Mutations in a helical minibinder against an archaeal AsnC/Lrp protein

The target is an archaeal protein containing the ligand binding domain of the AsnC/Lrp transcription regulators. The site spans helices, beta strands and neighbouring loops, and mixes aliphatic side chains with polar groups.

The target sequence is: MFRPRVLEAGITKLRLVSYVLIQLAPGTTKTAAKAISKIKGVKMAHAVTGPFDVIAFVEVPDLTTLSDLILAKIQNIEGVEKTQTAIVVTPDMLTPSLPRNRKNKTSDSA

The binder has 64 residues in two helices, and starts as: SEKEEDKAYIYSQRAKGRRTTRNILKKARKKGGKKARRKIKEMRNIARAFNAELDAELEALDNQ

Predicted structure:
Amino acid sequence: MFRPRVLEAGITKLRLVSYVLIQLAPGTTKTAAKAISKIKGVKMAHAVTGPFDVIAFVEVPDLTTLSDLILAKIQNIEGVEKTQTAIVVTPDMLTPSLPRNRKNKTSDSA
Amino acid sequence: SEKEEDKAYIYSQRAKGRRTTRNILKKARKKGGKKARRKIKEMRNIARAFNAELDAELEALDNQ
Repeated sequence: MFRPRVLEAGITKLRLVSYVLIQLAPGTTKTAAKAISKIKGVKMAHAVTGPFDVIAFVEVPDLTTLSDLILAKIQNIEGVEKTQTAIVVTPDMLTPSLPRNRKNKTSDSA
Repeated sequence: SEKEEDKAYIYSQRAKGRRTTRNILKKARKKGGKKARRKIKEMRNIARAFNAELDAELEALDNQ
């Protein structure tokens, strides 16, 4: 049998993780941030300082869901003027992380 | 083998992503206007990054 997917497929599924940078019309930040945070797939949405008003952190199972979330939902919220999307690319994109050894590589003094 | 299954999965995601991109661009072009042009630009950038990373993953598997 060429497709024994049931047990192993659960750990090899694609997970798209993305940051969405959102510019809003003046006076709409609180209302828009609440609406954004309620969208399925949005894990966090924070009002921020700088050239964008909200950064959303998004996790979805595929490109179709990601693009619908951004283009059909976020961009259609009242007050949204501009979005930029950065897909997170890591070795974990295709397979879950398997960290057996917790080394201090990232906490090493540089 | 696990490498062959990983490659097949990546190929399937690449094909699905191309269909998704085509359908979204087609819908946005029908609407027209400034908002549609922004959606088209952002979708093209998203698709390009997604496809480039899947192609890089395929290359990495071939070099194992």

All structures and outcomes here are computed, and nothing has been measured at the bench. Each variant is made from the running best, initially the starting design, and compared with it.

The first variant changes binder phenylalanine 50 to leucine. The ring, on the second helix, lies against target Leu14, Leu16, Leu63 and Met93. The modelled interaction gets much weaker, and the binder has no reliable placement. Leucine is still hydrophobic, so this patch probably needs the reach or flat face of a ring.

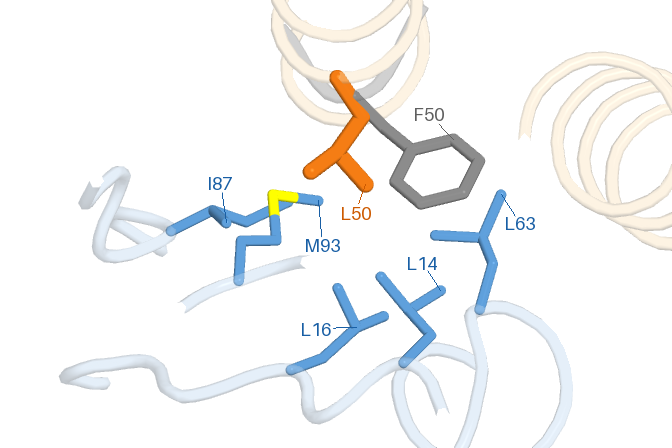
Phenylalanine 50 to leucine, overlaid on the earlier pose, with the old side chain gray, the new one orange, and target residues including Leu14, Leu16 and Leu63 blue. Dashes in these pictures mark polar contacts in a single prediction; the text follows the consensus of the predictions, so the two can differ.

Further up the same helix, a variant takes glutamate 42 to glutamine. The glutamate hydrogen bonds to target Gln75, Thr83 and Thr85, including the Thr85 backbone. This is a poorer predicted binder, with an uncertain pose. The amide has nearly the same shape but loses the charge and trades an acceptor for a donor, which may suit this cluster of partners less well.

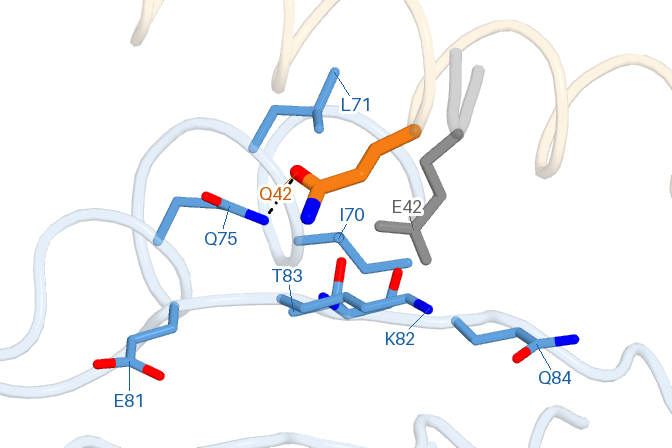
Glutamate 42 to glutamine, near target Gln75, Thr83 and Gln84.

Two mutations come together next, tyrosine 9 to phenylalanine and isoleucine 46 to alanine. Tyr9, on the binder's first helix, touches target Lys13, Leu14 and Leu94 and hydrogen bonds to the Leu14 backbone, while binder Ile46 rests on target Thr85. The pair is far inferior by the score and gives no dependable complex. The missing hydroxyl, the lost bulk at position 46, or both could be responsible.

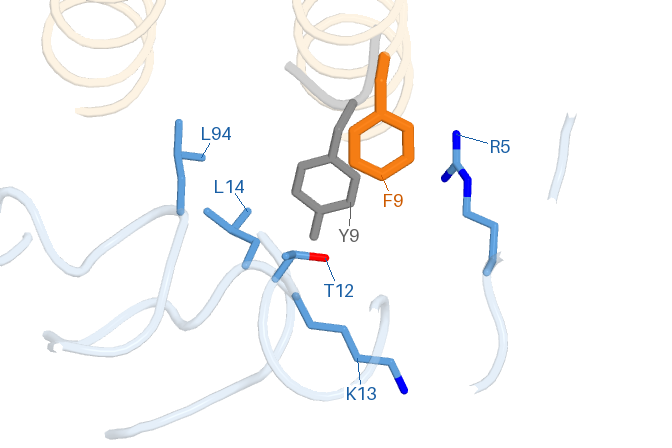
Tyrosine 9 to phenylalanine, overlaid on the earlier pose beside target Lys13, Leu14 and Leu94.

Methionine 43 to threonine alters a second-helix residue that lies across target Leu63, Ser67 and Leu71. The mutation is predicted to be harmful, and the new contacts cannot be read with confidence. A short, branched side chain probably cannot follow the target helix as flexible methionine does.

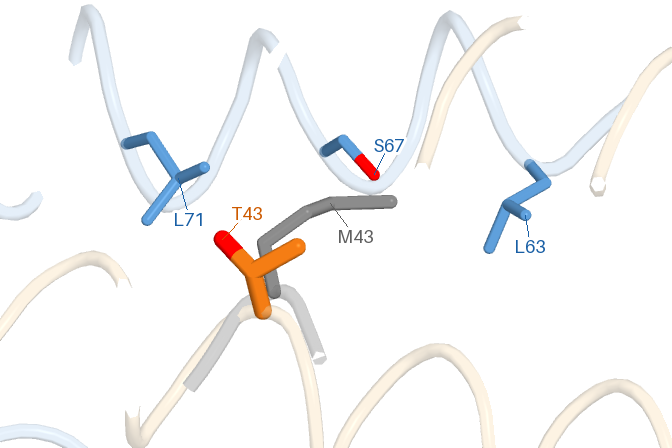
Methionine 43 to threonine, facing target Leu63, Ser67 and Leu71.

Another variant combines lysine 16 to arginine with phenylalanine 50 to aspartate. The lysine only grazes target Asp62, whereas the phenylalanine occupies the leucine patch. The result is a much poorer predicted binder with no settled pose. Burying a carboxylate among leucines is the likelier cause, although the arginine is not tested separately.

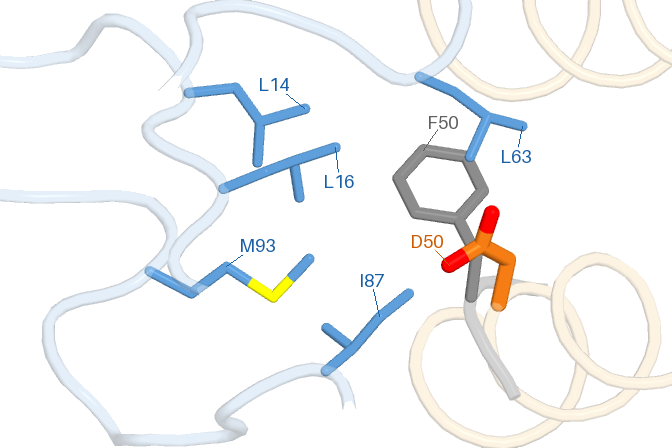
Phenylalanine 50 to aspartate, overlaid on the earlier pose among target Leu14, Leu16 and Leu63.

Phenylalanine 50 to leucine is then paired with glutamate 57 to lysine, at a residue that contacts target Leu94. The modelled interaction gets far weaker, and the placement is again uncertain. The leucine causes a large loss by itself, so this says little about the lysine. The starting design is still the running best.

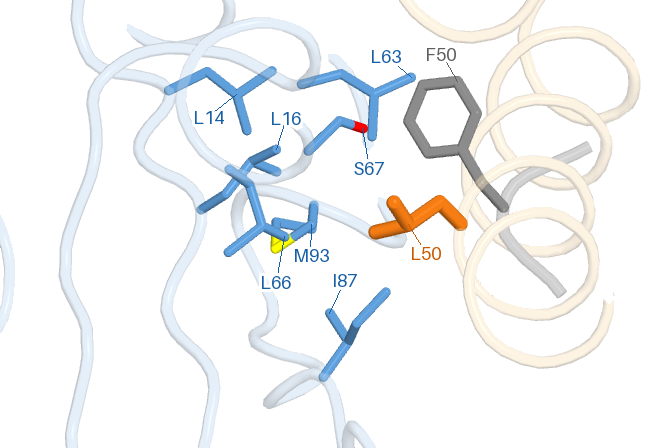
Phenylalanine 50 to leucine, with target Leu14, Leu16, Leu63 and Ile87.

Phenylalanine 50 to tyrosine adds a hydroxyl to the ring that meets target Leu14, Leu16, Leu63 and Met93. This variant is far superior by the score and becomes the running best. The binder shifts, leaving Tyr50 against target Leu16 and Leu63 and taking binder Gln13 off target Leu14. Tyrosine keeps the aromatic face, and its polar tip may favor a different seating. No hydrogen bond appears for the hydroxyl, however, and the contacts do not explain the size of the gain.

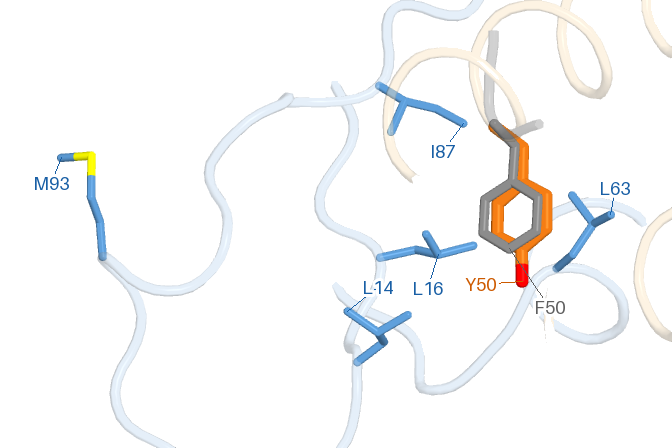
Phenylalanine 50 to tyrosine, amid target Leu14, Leu16, Leu63, Ile87 and Met93.

On that background, tyrosine 50 to arginine replaces the ring lying on target Leu16 and Leu63. It is predicted to be very harmful, and no trustworthy pose emerges. Arginine has length and a planar end, but its charge is presumably unwelcome on this nonpolar surface.

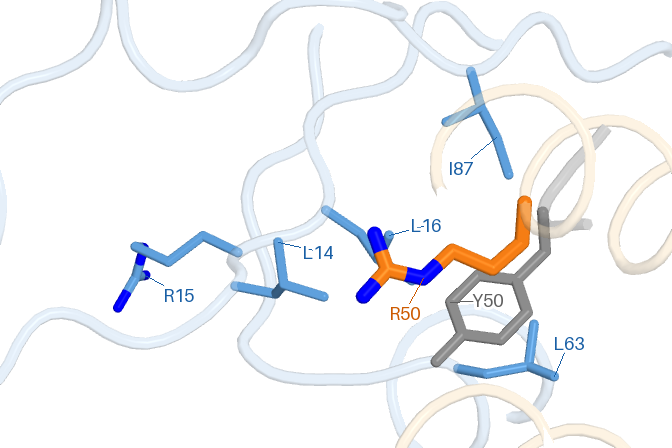
Tyrosine 50 to arginine, overlaid on the earlier pose near target Leu16, Leu63 and Ile87.

The next variant changes alanine 28 to leucine and alanine 49 to glutamine. Ala28, on the binder's first helix, has no persistent contact, and Ala49, on the second, touches target Ile87. The modelled interaction gets stronger, and both mutations are carried forward. Gln49 keeps the Ile87 contact and hydrogen bonds to the backbone of target Thr85 and Ile87, while Leu28 just brushes target Leu71. Binder Lys39 also gains contact with target Gln75 and a hydrogen bond to Asn76. An amide pairing with exposed strand backbone is an attractive explanation, but the two contributions cannot be separated.

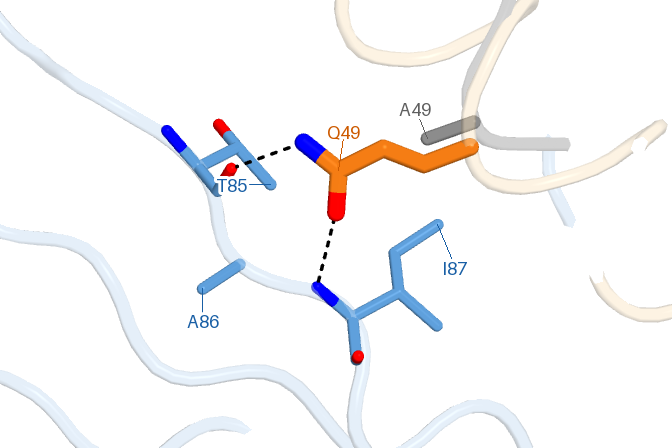
Alanine 49 to glutamine, alongside target Thr85, Ala86 and Ile87.

Methionine 43 to isoleucine changes a side chain that now rests on target Ser67 and Leu71. The variant is a far poorer predicted binder. Isoleucine retains only Leu71, binder Thr20 leaves target Leu63, and binder Lys39 loses its hydrogen bonds to target Leu71 and Asn76. Threonine and isoleucine both branch close to the backbone, which suggests that shape and reach matter here beyond hydrophobicity.

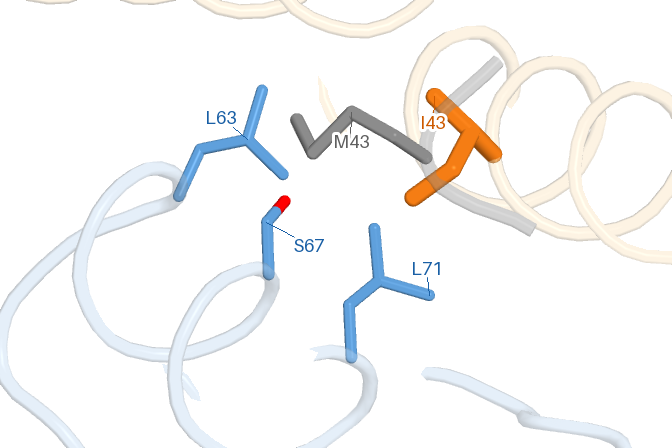
Methionine 43 to isoleucine, opposite target Leu63, Ser67 and Leu71.

Lysine 35 to leucine, early in the second helix, replaces a hydrogen bond partner of target Asn76. The change is predicted to be harmless but brings no gain, and it is not kept. Leucine makes glancing contact with target Gln75, while binder Arg38 picks up packing and a backbone hydrogen bond at target Glu81. Either the lysine's bond is worth little or the new contacts offset its loss.

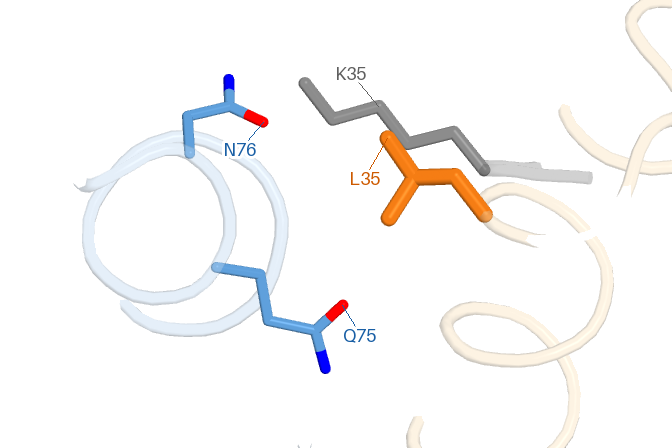
Lysine 35 to leucine, next to target Gln75 and Asn76.

In the first helix, threonine 20 to proline changes a residue that sits against target Leu63 and Thr64 and hydrogen bonds to the latter. The modelled interaction becomes much weaker, with no convincing arrangement of the chains. Proline lacks both the hydroxyl and the backbone NH, so it may distort the helix as well as remove the bond.

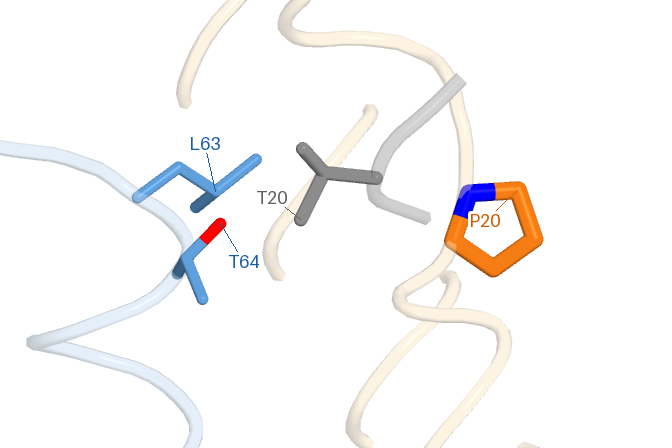
Threonine 20 to proline, overlaid on the earlier pose by target Leu63 and Thr64.

Isoleucine 46 to tryptophan enlarges a residue in contact with target Ile70 and Thr85. By the score it is greatly inferior, and the binder cannot be placed reliably. The space between the target's helix and strand is probably too tight for an indole.

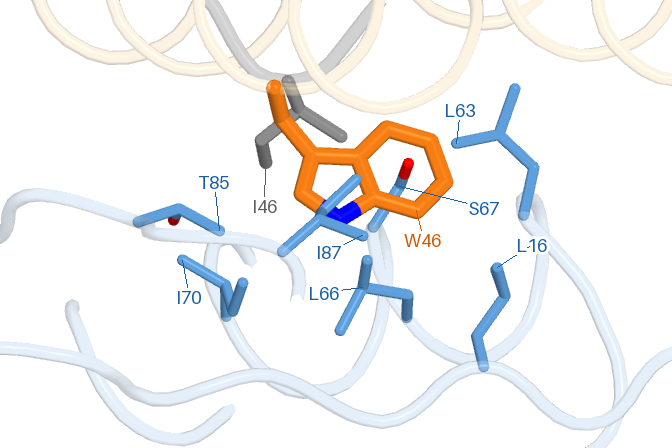
Isoleucine 46 to tryptophan, overlaid on the earlier pose among target Leu66, Ile70, Thr85 and Ile87.

Glutamate 53 to tyrosine falls one turn beyond binder Tyr50, where the glutamate touches target Val89. This gives a better predicted binder and a new running best. The ring lies on target Leu14, Leu16 and Ile87, and binder Arg38 gains hydrogen bonds to the backbone of target Val80 and Glu81. In exchange, binder Thr20 loses its bond to target Thr64, and binder Gln49 loses its bonds to the strand. Covering more of the hydrophobic patch appears to outweigh those losses.

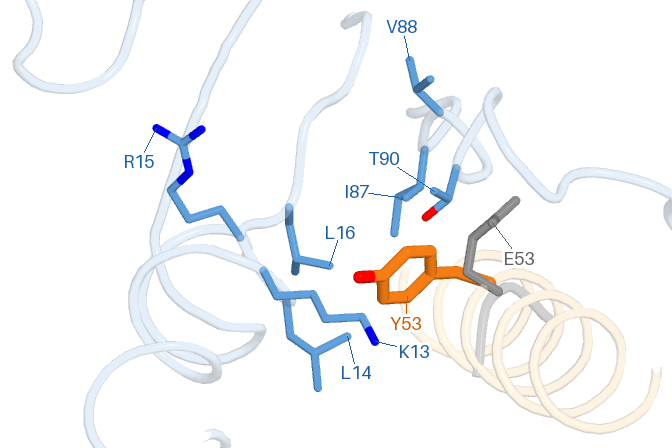
Glutamate 53 to tyrosine, with the old binder overlaid on the new pose near target Leu14, Leu16 and Ile87.

Aspartate 6 to glutamate comes together with glutamate 59 to glutamine. Binder Asp6 forms a salt bridge with target Arg5, and binder Glu59 has no lasting partner. The modelled interaction is essentially unchanged, so neither is retained. Glu6 lies against target Ile11 instead of forming the bridge, and binder Tyr9 also reaches Ile11. This peripheral ion pair seems dispensable.

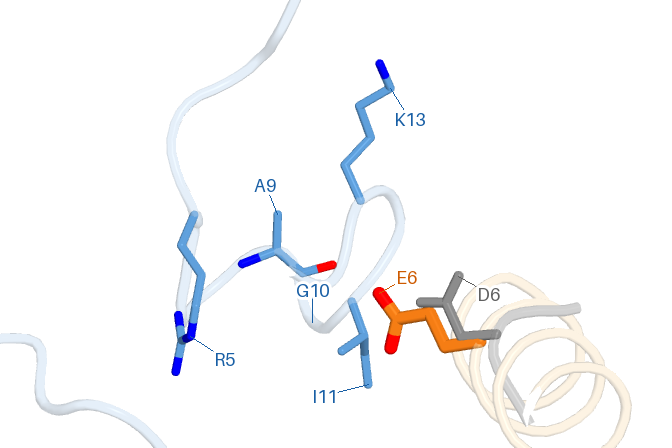
Aspartate 6 to glutamate, near target Arg5, Ile11 and Lys13.

Lysine 39 to phenylalanine alters a second-helix residue that runs along target Leu71 and Gln75 and hydrogen bonds to Asn76 and the Leu71 backbone. The mutation is predicted to be strongly harmful. The ring preserves the packing but makes neither bond, and binder Glu42 loses its contact with target Leu71 and its bond to the Thr85 backbone. The lysine's amine probably anchors the binder at the end of this target helix.

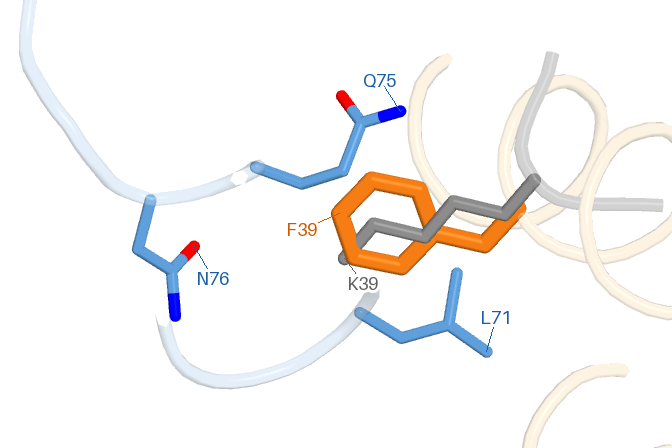
Lysine 39 to phenylalanine, beside target Leu71, Gln75 and Asn76.

Glutamate 57 to glutamine neutralizes a residue that now only skims target Leu14 and Thr90. The variant is about level by the score, and the running best stands. Gln57 meets target Leu94, and binder Tyr53 adds target Val89. The negative charge apparently matters little at this edge.

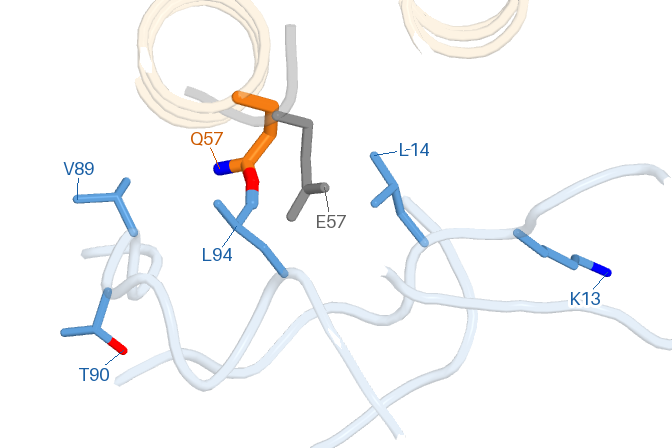
Glutamate 57 to glutamine, with target Leu14, Thr90 and Leu94.

Lysine 39 to tryptophan puts an indole in place of the side chain that engages target Leu71, Gln75 and Asn76. The modelled interaction gets far weaker. Tryptophan spreads over target Leu71, Gln75, Val80, Lys82 and Thr83, but the lysine's hydrogen bonds are gone, as is the bond from binder Arg38 to target Val80. As with phenylalanine, packing seems no substitute for the charged donor.

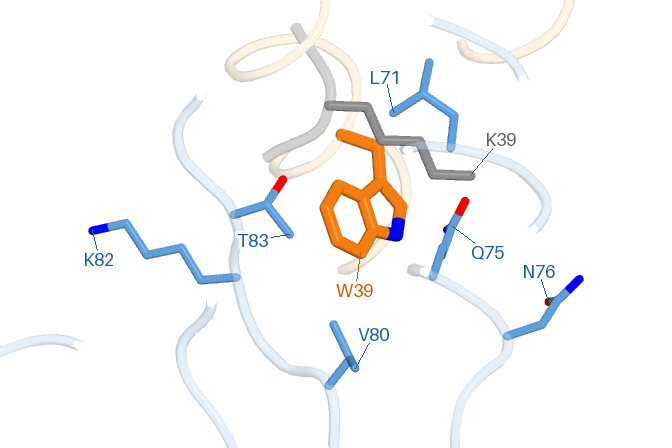
Lysine 39 to tryptophan, among target Leu71, Gln75, Asn76 and Val80.

Tyrosine 9 to glutamate changes a ring whose only partner in the running best is target Leu14. It is predicted to be neutral and is not carried forward. The glutamate hardly reaches Leu14, so the ring appears to add little in this pose. That points toward Ala46 as the trouble in the earlier double mutant, though only tentatively, since Tyr9 was more engaged in the starting design.

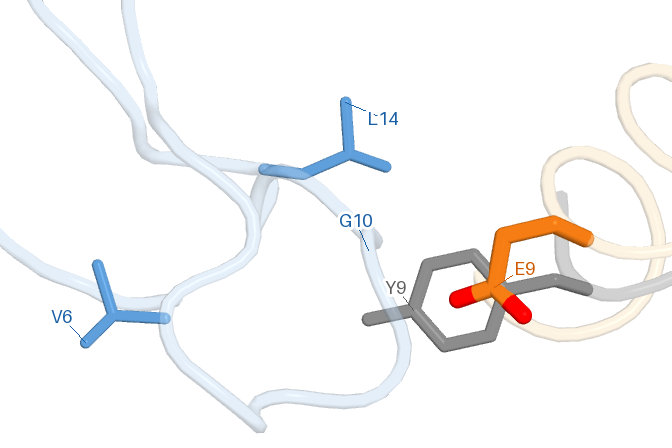
Tyrosine 9 to glutamate, near target Val6, Gly10 and Leu14.

The best design overall carries alanine 28 to leucine, alanine 49 to glutamine, phenylalanine 50 to tyrosine and glutamate 53 to tyrosine. It is a far better predicted binder than the start, and its interface is modelled with confidence.

Its sequence is: SEKEEDKAYIYSQRAKGRRTTRNILKKLRKKGGKKARRKIKEMRNIARQYNAYLDAELEALDNQ

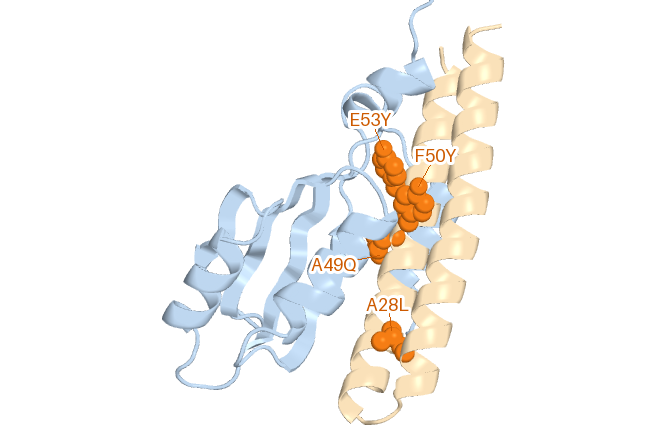
The whole final complex, with the target pale blue, the binder pale orange and the side chains that differ from the start as orange spheres.

The predictions favor an interface carried mainly by the binder's second helix. Over target Leu14, Leu16, Leu63 and Ile87 they favor aromatic rings, with tyrosine at binder positions 50 and 53. In the middle they prefer flexible methionine at 43 and medium-sized isoleucine at 46. The polar end calls for hydrogen bonding side chains: binder Glu42 for target Thr83 and Thr85, and binder Lys39 for target Asn76 and the Leu71 backbone. Binder Arg38 and Asn45 also bond to target backbone but are not tested by mutation, and binder Leu28 and Gln49 are supported only as a pair.

On the binder, the predictions argue against leucine or a charge at 50, short branched residues at 43, tryptophan at 46, aromatic rings at 39, a neutral amide at 42 and proline at 20. Peripheral positions 6, 9, 35, 57 and 59 each tolerate at least one substitution, and look like the freest places to vary the sequence.